# Designing an antibody Fv against a Paenibacillus HTH HARE-type domain-containing protein

The target, an HTH HARE-type domain-containing protein from Paenibacillus: MTKVTQTQAVIEAMKQKGGYATLKELYVDVRQVEGVEWKTKTPDATIRRIVQNQKYFFKIRAGLWGLNEMKDSLPLEVIENNESNK

The starting Fv, numbered sequentially along each chain: VH: EVQLLESGGGVVQPGGSLRLSCAASGFTFDEYSMNWVRQAPGRGLEWVSAINHDGDSTYYADSVKGRFTISRDNSKNTLYLQMNSLRAEDTAVYYCAKDKYGREDSDSDMQFGYWGQGTLVTVSS VL: DIVMTQSPLSLPVTPGEPASISCRSSQSLEEDPDIQLLDWYLQKPGQSPQLLIYLADNRDSGVPDRFSGSGSGTDFTLKISRVEAEDVGVYYCMQEYNGSSTFGQGTRLEIK

Modelled complex:
Amino acid sequence: MTKVTQTQAVIEAMKQKGGYATLKELYVDVRQVEGVEWKTKTPDATIRRIVQNQKYFFKIRAGLWGLNEMKDSLPLEVIENNESNK
Amino acid sequence: EVQLLESGGGVVQPGGSLRLSCAASGFTFDEYSMNWVRQAPGRGLEWVSAINHDGDSTYYADSVKGRFTISRDNSKNTLYLQMNSLRAEDTAVYYCAKDKYGREDSDSDMQFGYWGQGTLVTVSS
Amino acid sequence: DIVMTQSPLSLPVTPGEPASISCRSSQSLEEDPDIQLLDWYLQKPGQSPQLLIYLADNRDSGVPDRFSGSGSGTDFTLKISRVEAEDVGVYYCMQEYNGSSTFGQGTRLEIK
Repeated sequence: MTKVTQTQAVIEAMKQKGGYATLKELYVDVRQVEGVEWKTKTPDATIRRIVQNQKYFFKIRAGLWGLNEMKDSLPLEVIENNESNK
Repeated sequence: EVQLLESGGGVVQPGGSLRLSCAASGFTFDEYSMNWVRQAPGRGLEWVSAINHDGDSTYYADSVKGRFTISRDNSKNTLYLQMNSLRAEDTAVYYCAKDKYGREDSDSDMQFGYWGQGTLVTVSS
Repeated sequence: DIVMTQSPLSLPVTPGEPASISCRSSQSLEEDPDIQLLDWYLQKPGQSPQLLIYLADNRDSGVPDRFSGSGSGTDFTLKISRVEAEDVGVYYCMQEYNGSSTFGQGTRLEIK
């Protein structure tokens, strides 16, 4: 069975949600991605650390994160509602 | 701008007590975990203690457990460190440090994004 | 406790030349192949420490791109591609694994 990393699971969950999500949505949706082995007793903390990886993700606002590869396709009202941190 | 200003340092004898304060401004204090980190003269950094945004969770380095108590007063934007049973090895500059991300994005992740200037504690007879 | 060991402890560098600092942990800091729980700090002379790199290879806001972090598991490296005079100070690695924090002993970078 092909293993899916926890980071790949967050990427997949975000793609399914249109390229952005709240952390609360991710805490539920990421756990539903098949092929992922969760070894930690604190998966929510792991998910929070994963979205901090600037190779794949960017912060839209507190508690709301986006996927870099889909940034140009996000709804303008999502981006403009709050400035991304410079 | 984030500003953190430590106070309450001084000279104290072994076995004595001191209470450090850290006055915070320029951010919403009750959204962030706060930390104490110390540096003995001419030495490296040592994390001491952490407290989450509302004070429900506290964490301590083994070297200070049972002797130090971290607390916060969110109505005064102030972090505290009560230090009891002080020892010579507690001599250090004590820094107040703010976590990088607030409670919606972290909970005591210990990424010390902003630091105060420090306050010196000297424990000697 | 997780022990963090840095090398070298003293690093004289000619301006414009690269610098490399190693950090080794007593146990793995890997939470995921892309997530290493290792941060880097710089303390410039007479100043408080400042965050440089978080989660092994993410530059904090405002940190010049000449700084880069790498590594996984127990072995980590901070690199400065071209050292400038303002880079002098003591560099610390720090683990944030498992609800605690420990620093390496520090690497003093000096201009020579």

All structures and outcomes here are model predictions, untested by experiment.

## Round 1: Light 32 and 35

Engineered into the starting Fv, our first working design, leucine in place of light Asp32 and alanine in place of light Ile35 loosen predicted binding. In CDR-L1, Asp32 hydrogen-bonds to target Gln6 and Thr7. Leucine's nonpolar side chain cannot, and rests against target Thr46 and Arg49 instead. Ala35 keeps target Arg49 but loses Ile50. Both mutations are dropped.

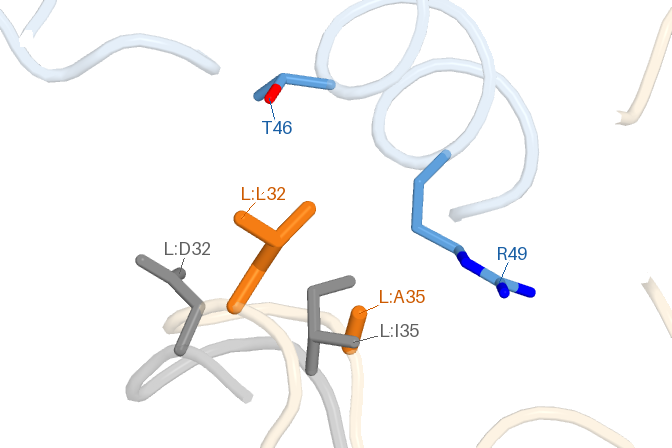
Light Leu32 and Ala35 near target Thr46 and Arg49, with the old binder overlaid on the new pose (old side chains gray, new orange, target blue). Each close-up shows one of several predicted models, with close polar atoms joined by dashes; some don't hold up in repeat predictions, and the text doesn't count them.

## Round 2: Light 99

As a result of tyrosine in place of light Gly99, predicted affinity increases. Neither residue steadily touches the target from this CDR-L3 position. Elsewhere, light Leu55 gains contact with target Gln52, while light Glu31 loses its salt bridge to target Arg49. These contacts do not clearly explain the gain. Tyr99 joins the working design.

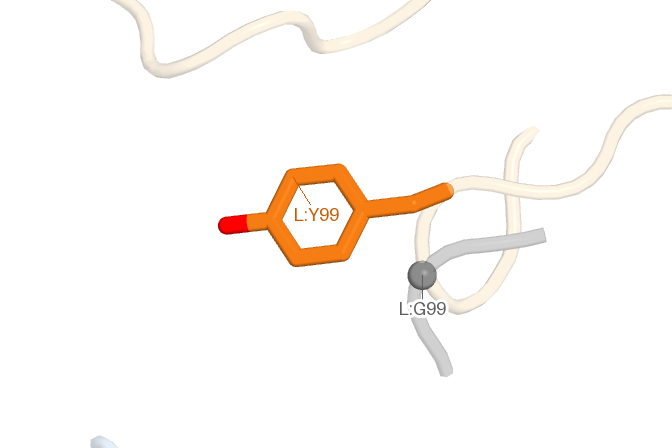
Tyrosine in place of light Gly99, with no target residue close enough to draw.

## Round 3: Heavy 101 and 110

Once tryptophan is in place of heavy Tyr101 and glycine in place of heavy Met110, the Fv is predicted to bind more tightly. Both sit in CDR-H3. Tryptophan keeps tyrosine's packing against target Gln52 and Trp65, extends it to Lys59 and hydrogen-bonds to Gln52. Position 110 makes no steady contact either way. The larger ring plausibly helps, though this pairing cannot separate the effects. Both are kept.

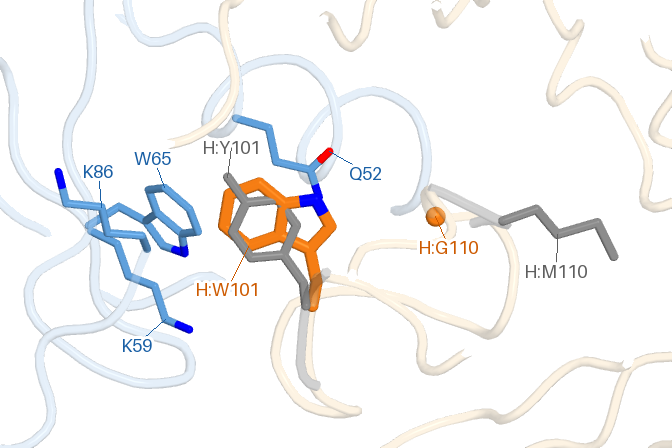
Heavy Trp101 and Gly110, shown with target Gln52, Lys59, Trp65 and Lys86.

## Round 4: Heavy 106 and 109, light 34

Engineered into the working design, threonine in place of heavy Ser106, glycine in place of heavy Asp109 and threonine in place of light Asp34 greatly loosen predicted binding. Position 106 still grazes target Arg48, but Gly109 loses aspartate's glancing contacts with the target's Ala45, Arg48 and Arg49. Thr34 trades packing against target Thr7 and Tyr56 for a hydrogen bond to Thr7. No single cause stands out, and the set is discarded.

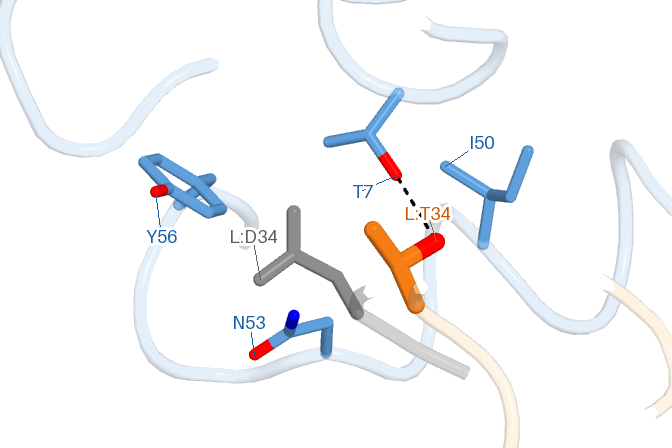
Threonine in place of light Asp34, beside target Thr7, Ile50, Asn53 and Tyr56.

## Round 5: Heavy 106

As a result of aspartate in place of heavy Ser106, predicted affinity decreases. Serine's faint contact with target Arg48 disappears, as does the backbone hydrogen bond from heavy Asp105 to target Gln52. Another charge in this already acidic loop may disturb its shape. Serine stays.

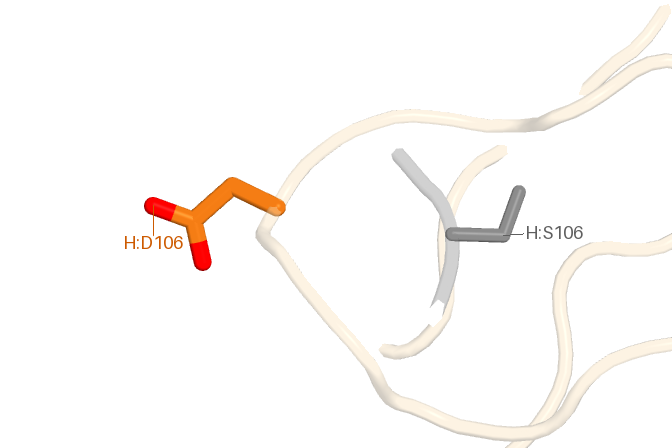
Aspartate in place of heavy Ser106, with the old binder overlaid and no target residue near enough to draw.

## Round 6: Heavy 111, light 32 and 58

Once threonine is in place of heavy Gln111, asparagine in place of light Asp32 and serine in place of light Asn58, the Fv is predicted to bind far more loosely. Previously, Gln111 brushed target Gln52, Asp32 hydrogen-bonded to target Gln6 and Thr7, and Asn58 to the backbone of target Gln54. The variant has no reliable modelled pose, so its contacts cannot be interpreted. It is set aside.

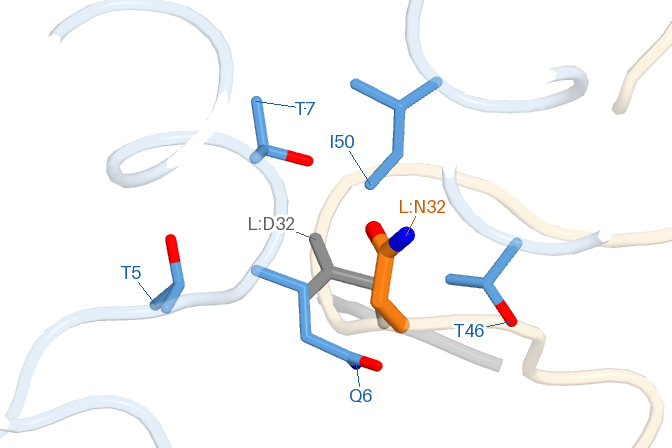
Asparagine in place of light Asp32, overlaid on the earlier pose near target Thr5, Gln6, Thr7, Thr46 and Ile50.

## Round 7: Heavy 104, light 55 and 59

Engineered into the working design, lysine in place of heavy Glu104, threonine in place of light Leu55 and alanine in place of light Arg59 sharply loosen predicted binding. Lys104 still touches target Ala62, and Ala59 retains the backbone hydrogen bond to target Gln54. Thr55 loses leucine's packing against target Arg49. That loss may matter, as may reversing a charge near a basic target surface. None is kept.

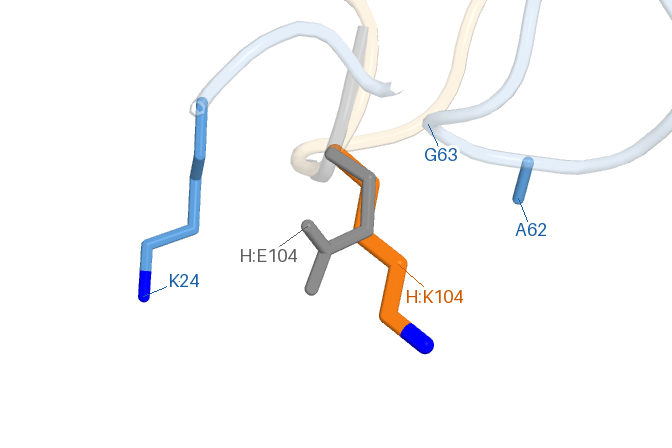
Lysine in place of heavy Glu104, near target Lys24, Ala62 and Gly63.

## Round 8: Heavy 54 and 101, light 32

As a result of tyrosine in place of heavy Asp54, phenylalanine in place of heavy Trp101 and glutamate in place of light Asp32, predicted affinity falls steeply. Position 54 remains out of contact. Phenylalanine, smaller and lacking a donor, loses target Lys59 and the hydrogen bond to target Gln52. The longer Glu32 bonds to target Gln6 but not Thr7. The pose shifts, and heavy Asp105 loses its salt bridge to target Lys59. All three are dropped.

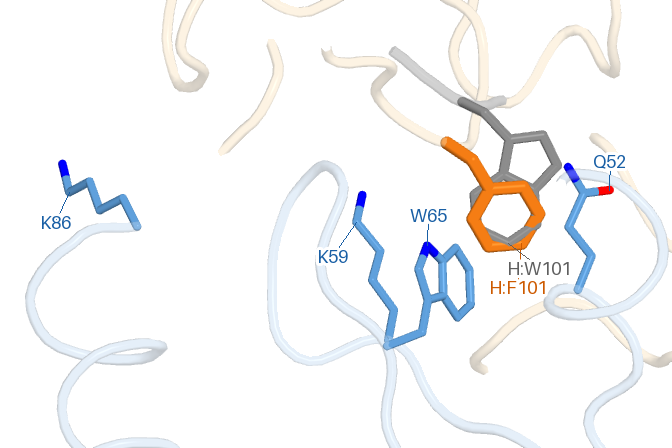
Phenylalanine in place of heavy Trp101, with target Gln52, Lys59, Trp65 and Lys86.

## Round 9: Heavy 105, light 37 and 54

Once threonine is in place of heavy Asp105, valine in place of light Leu37 and phenylalanine in place of light Tyr54, the Fv is expected to bind much more loosely. Asp105 paired with target Lys59 and hydrogen-bonded to target Gln52, Gly63 and Trp65. Neutral threonine leaves this network for target Tyr27 and Arg48. Val37 still packs against target Arg49, while framework Phe54 loses tyrosine's hydrogen bonds to target Gln52 and Gln54. These polar losses probably contribute, and the working design stands.

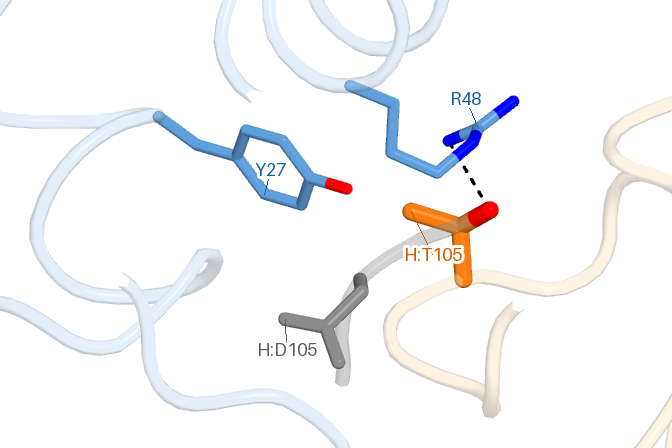
Threonine in place of heavy Asp105, near target Tyr27 and Arg48, with the old binder overlaid.

## Round 10: Light 34

Engineered into the working design, tyrosine in place of light Asp34 loosens predicted binding. The ring keeps target Thr7 and Tyr56 and adds Thr5, yet light Glu31 and Asp32 lose hydrogen bonds to target Gln6. Added packing apparently cannot make up for disturbing the neighbours. Aspartate stays.

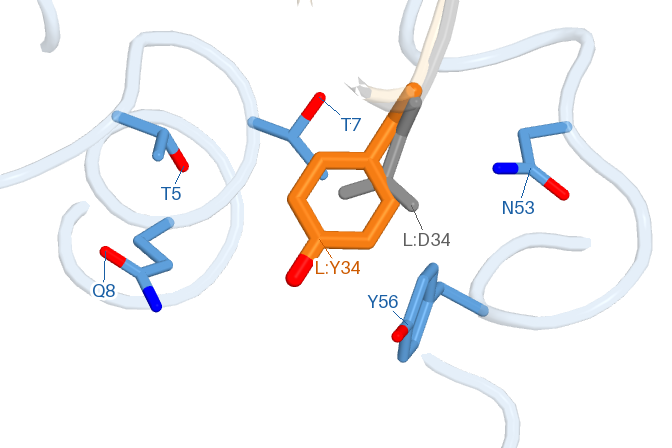
Tyrosine in place of light Asp34, among target Thr5, Thr7, Gln8, Asn53 and Tyr56.

## Round 11: Heavy 101 and 106

As a result of tyrosine in place of heavy Trp101 and aspartate in place of heavy Ser106, predicted affinity decreases greatly. The pose shifts: Asp106 takes over heavy Asp105's network around target Lys59, while Tyr101 leaves tryptophan's site and only skims target Arg48. Asp106 alone cost less, suggesting that tryptophan helps seat the loop. Neither mutation is retained.

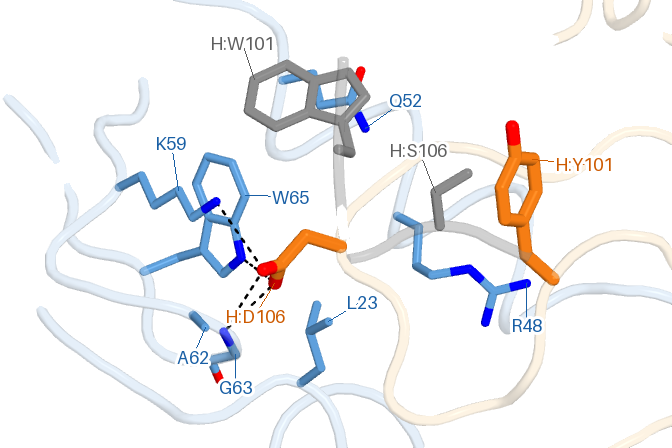
Heavy Tyr101 and Asp106, with target Leu23, Arg48, Gln52, Lys59, Ala62, Gly63 and Trp65.

## Round 12: Heavy 106, light 58

Once aspartate is in place of heavy Ser106 and leucine in place of light Asn58, the Fv is predicted to bind far more loosely. Position 106 still grazes target Arg48. Leucine exchanges asparagine's hydrogen bond to target Gln54 for packing against target Gln52, and heavy Asp105 loses its salt bridge. The drop exceeds that from Asp106 alone, suggesting that asparagine's amide matters. Both are discarded.

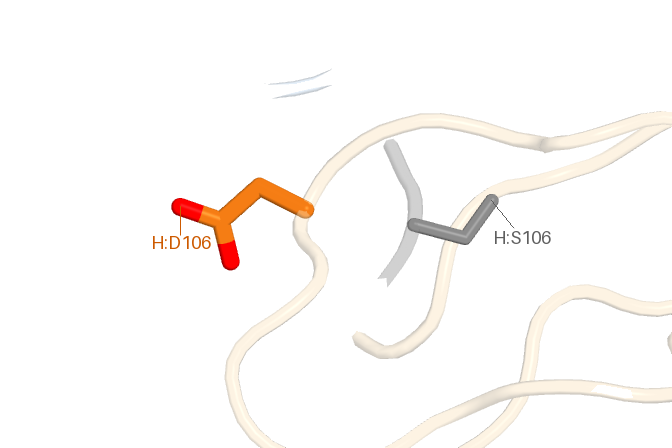
Heavy Asp106 in place of serine, with the old binder overlaid and no target residue within drawing range.

## Round 13: Light 32 and 35

Engineered into the working design, tyrosine in place of light Asp32 and valine in place of light Ile35 loosen predicted binding. Tyrosine hydrogen-bonds to the backbone of target Lys39 and Thr40, giving up aspartate's bonds to target Gln6 and Thr7. Valine retains target Arg49 but loses Ile50. The new contacts seem not to compensate, and the pair is dropped.

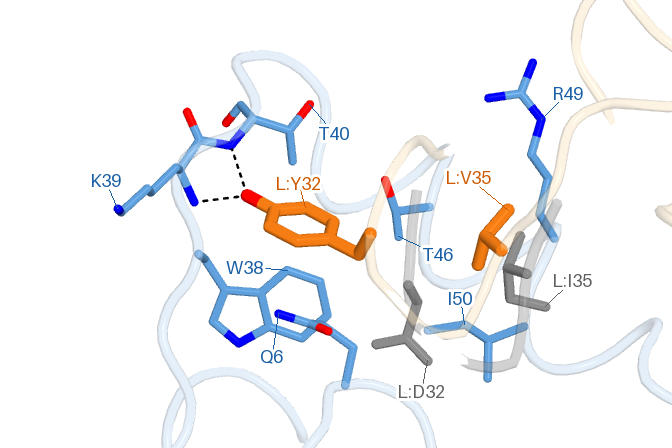
Light Tyr32 and Val35, with target Gln6, Trp38, Lys39, Thr40, Thr46, Arg49 and Ile50.

## Round 14: Heavy 53 and 102, light 35

As a result of tryptophan in place of heavy His53, glutamate in place of heavy Gly102 and valine in place of light Ile35, predicted affinity increases. Position 53, in CDR-H2, stays out of contact. Where glycine had no steady partner, Glu102 forms a salt bridge with target Lys59 and packs against target Ala62. Valine here preserves isoleucine's contacts with target Arg49 and Ile50. Credit cannot be assigned to one mutation, and all three enter the working design.

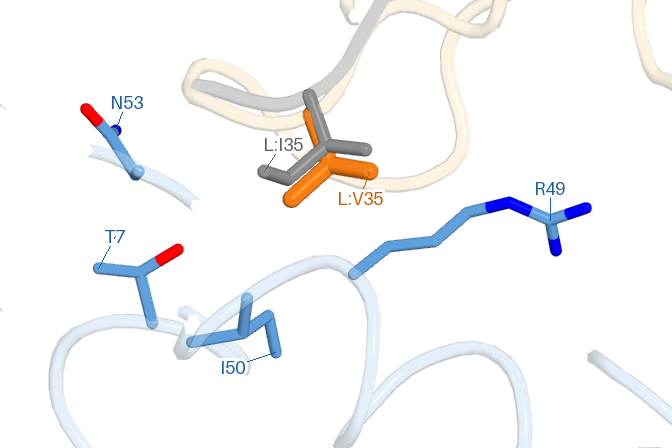
Valine in place of light Ile35, near target Thr7, Arg49, Ile50 and Asn53.

## Round 15: Heavy 105 and 106

Once leucine is in place of heavy Asp105 and aspartate in place of heavy Ser106, the Fv is expected to bind more loosely. Leucine abandons the polar network around target Lys59 and Trp65 to touch target Asp44, and Asp106 loses serine's faint contact with target Arg48. Since Asp106 was unfavorable alone, leucine's share is uncertain. Neither is kept.

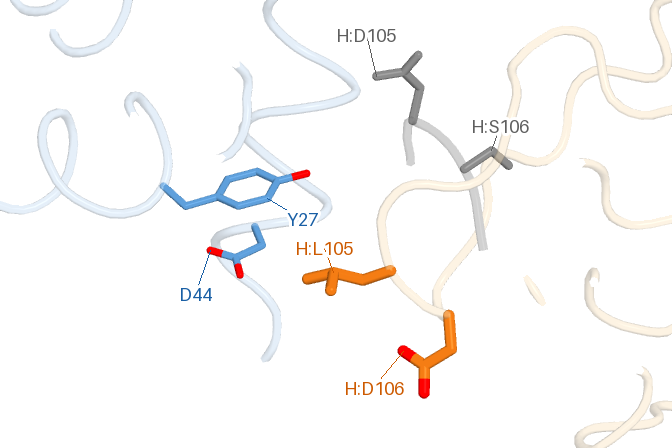
Heavy Leu105 and Asp106, with target Tyr27 and Asp44 and the old binder overlaid.

## Round 16: Light 35

Engineered into the working design, serine in place of light Val35 roughly preserves predicted binding. Valine's packing against target Arg49 and Ile50 fades to a slight touch, so this hydrophobic contact appears dispensable. With no clear gain, valine stays.

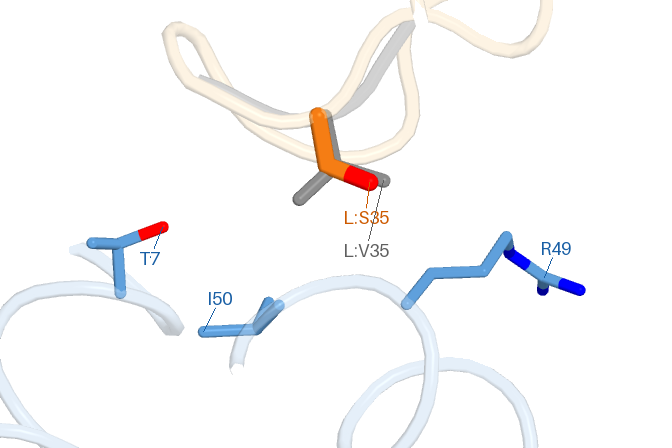
Serine in place of light Val35, beside target Thr7, Arg49 and Ile50.

## Round 17: Light 54

As a result of histidine in place of light Tyr54, predicted affinity holds about level. Histidine still packs against target Gln52 and now hydrogen-bonds to it, while tyrosine's bond to target Gln54 is lost. Either polar ring seems adequate. Tyrosine remains.

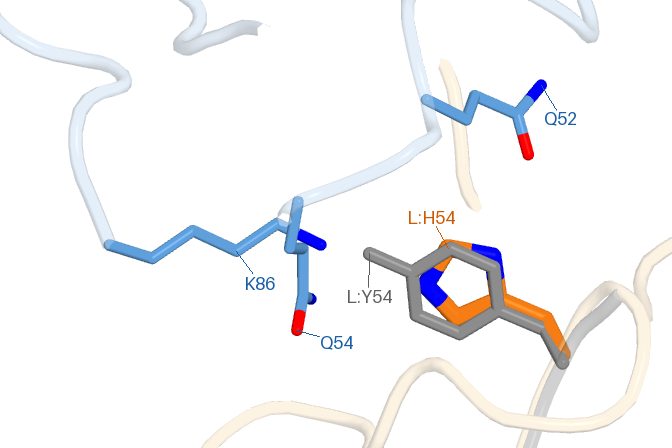
Histidine in place of light Tyr54, near target Gln52, Gln54 and Lys86.

## Round 18: Heavy 102, light 59

Once valine is in place of heavy Glu102 and lysine in place of light Arg59, the Fv is predicted to bind about as before. Val102 keeps target Ala62 but loses the salt bridge to target Lys59, suggesting that this bridge is not essential. Light Lys59 retains the hydrogen bond to target Gln54, which uses its backbone. The working design is unchanged.

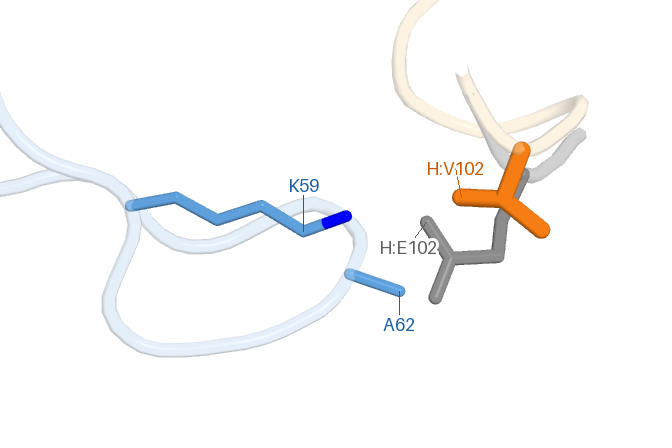
Valine in place of heavy Glu102, beside target Lys59 and Ala62.

## The best design

Round 14 gives the best design, with a confidently modelled interface and far better predicted binding than the start. It carries heavy Trp53, Trp101, Glu102 and Gly110, and light Val35 and Tyr99.

Its sequence: VH: EVQLLESGGGVVQPGGSLRLSCAASGFTFDEYSMNWVRQAPGRGLEWVSAINWDGDSTYYADSVKGRFTISRDNSKNTLYLQMNSLRAEDTAVYYCAKDKWEREDSDSDGQFGYWGQGTLVTVSS VL: DIVMTQSPLSLPVTPGEPASISCRSSQSLEEDPDVQLLDWYLQKPGQSPQLLIYLADNRDSGVPDRFSGSGSGTDFTLKISRVEAEDVGVYYCMQEYNYSSTFGQGTRLEIK

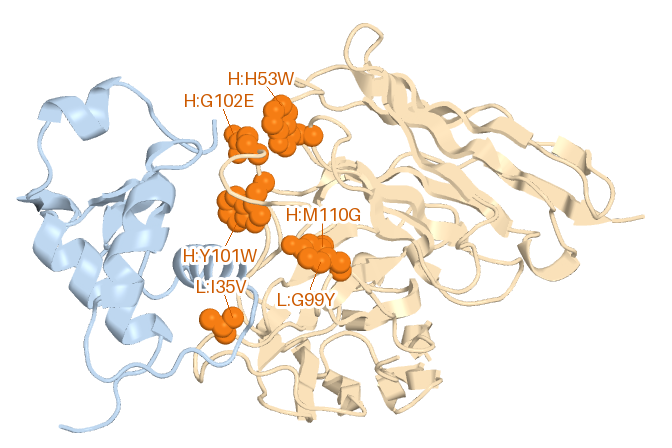
The final complex, with the target pale blue, the binder pale orange and side chains that differ from the start as orange spheres.

## What this target wants

In CDR-H3, the predictions favor tryptophan at heavy 101 against target Gln52, Lys59 and Trp65, and aspartate at heavy 105 bonding to target Lys59, Gly63 and Trp65. In CDR-L1, they favor short acidic residues at light 32 and 34, beside target Gln6 and Thr7. Light Asn58 and a polar ring at light 54 suit the target's Gln52 and Gln54. Light Leu37 and Leu55 pack against target Arg49, while light Glu96 and heavy Asp109 pair with target Arg49 and Arg48, respectively. Many of these preferences rest on combined mutations and remain tentative.

Light 35 tolerates valine or serine, and heavy 102 appears not to need its charge. The predictions argue against aspartate at heavy 106, tyrosine at light 34, smaller rings at heavy 101, and trading established hydrogen bonds at heavy 105 or light 32 and 58 for greasier side chains.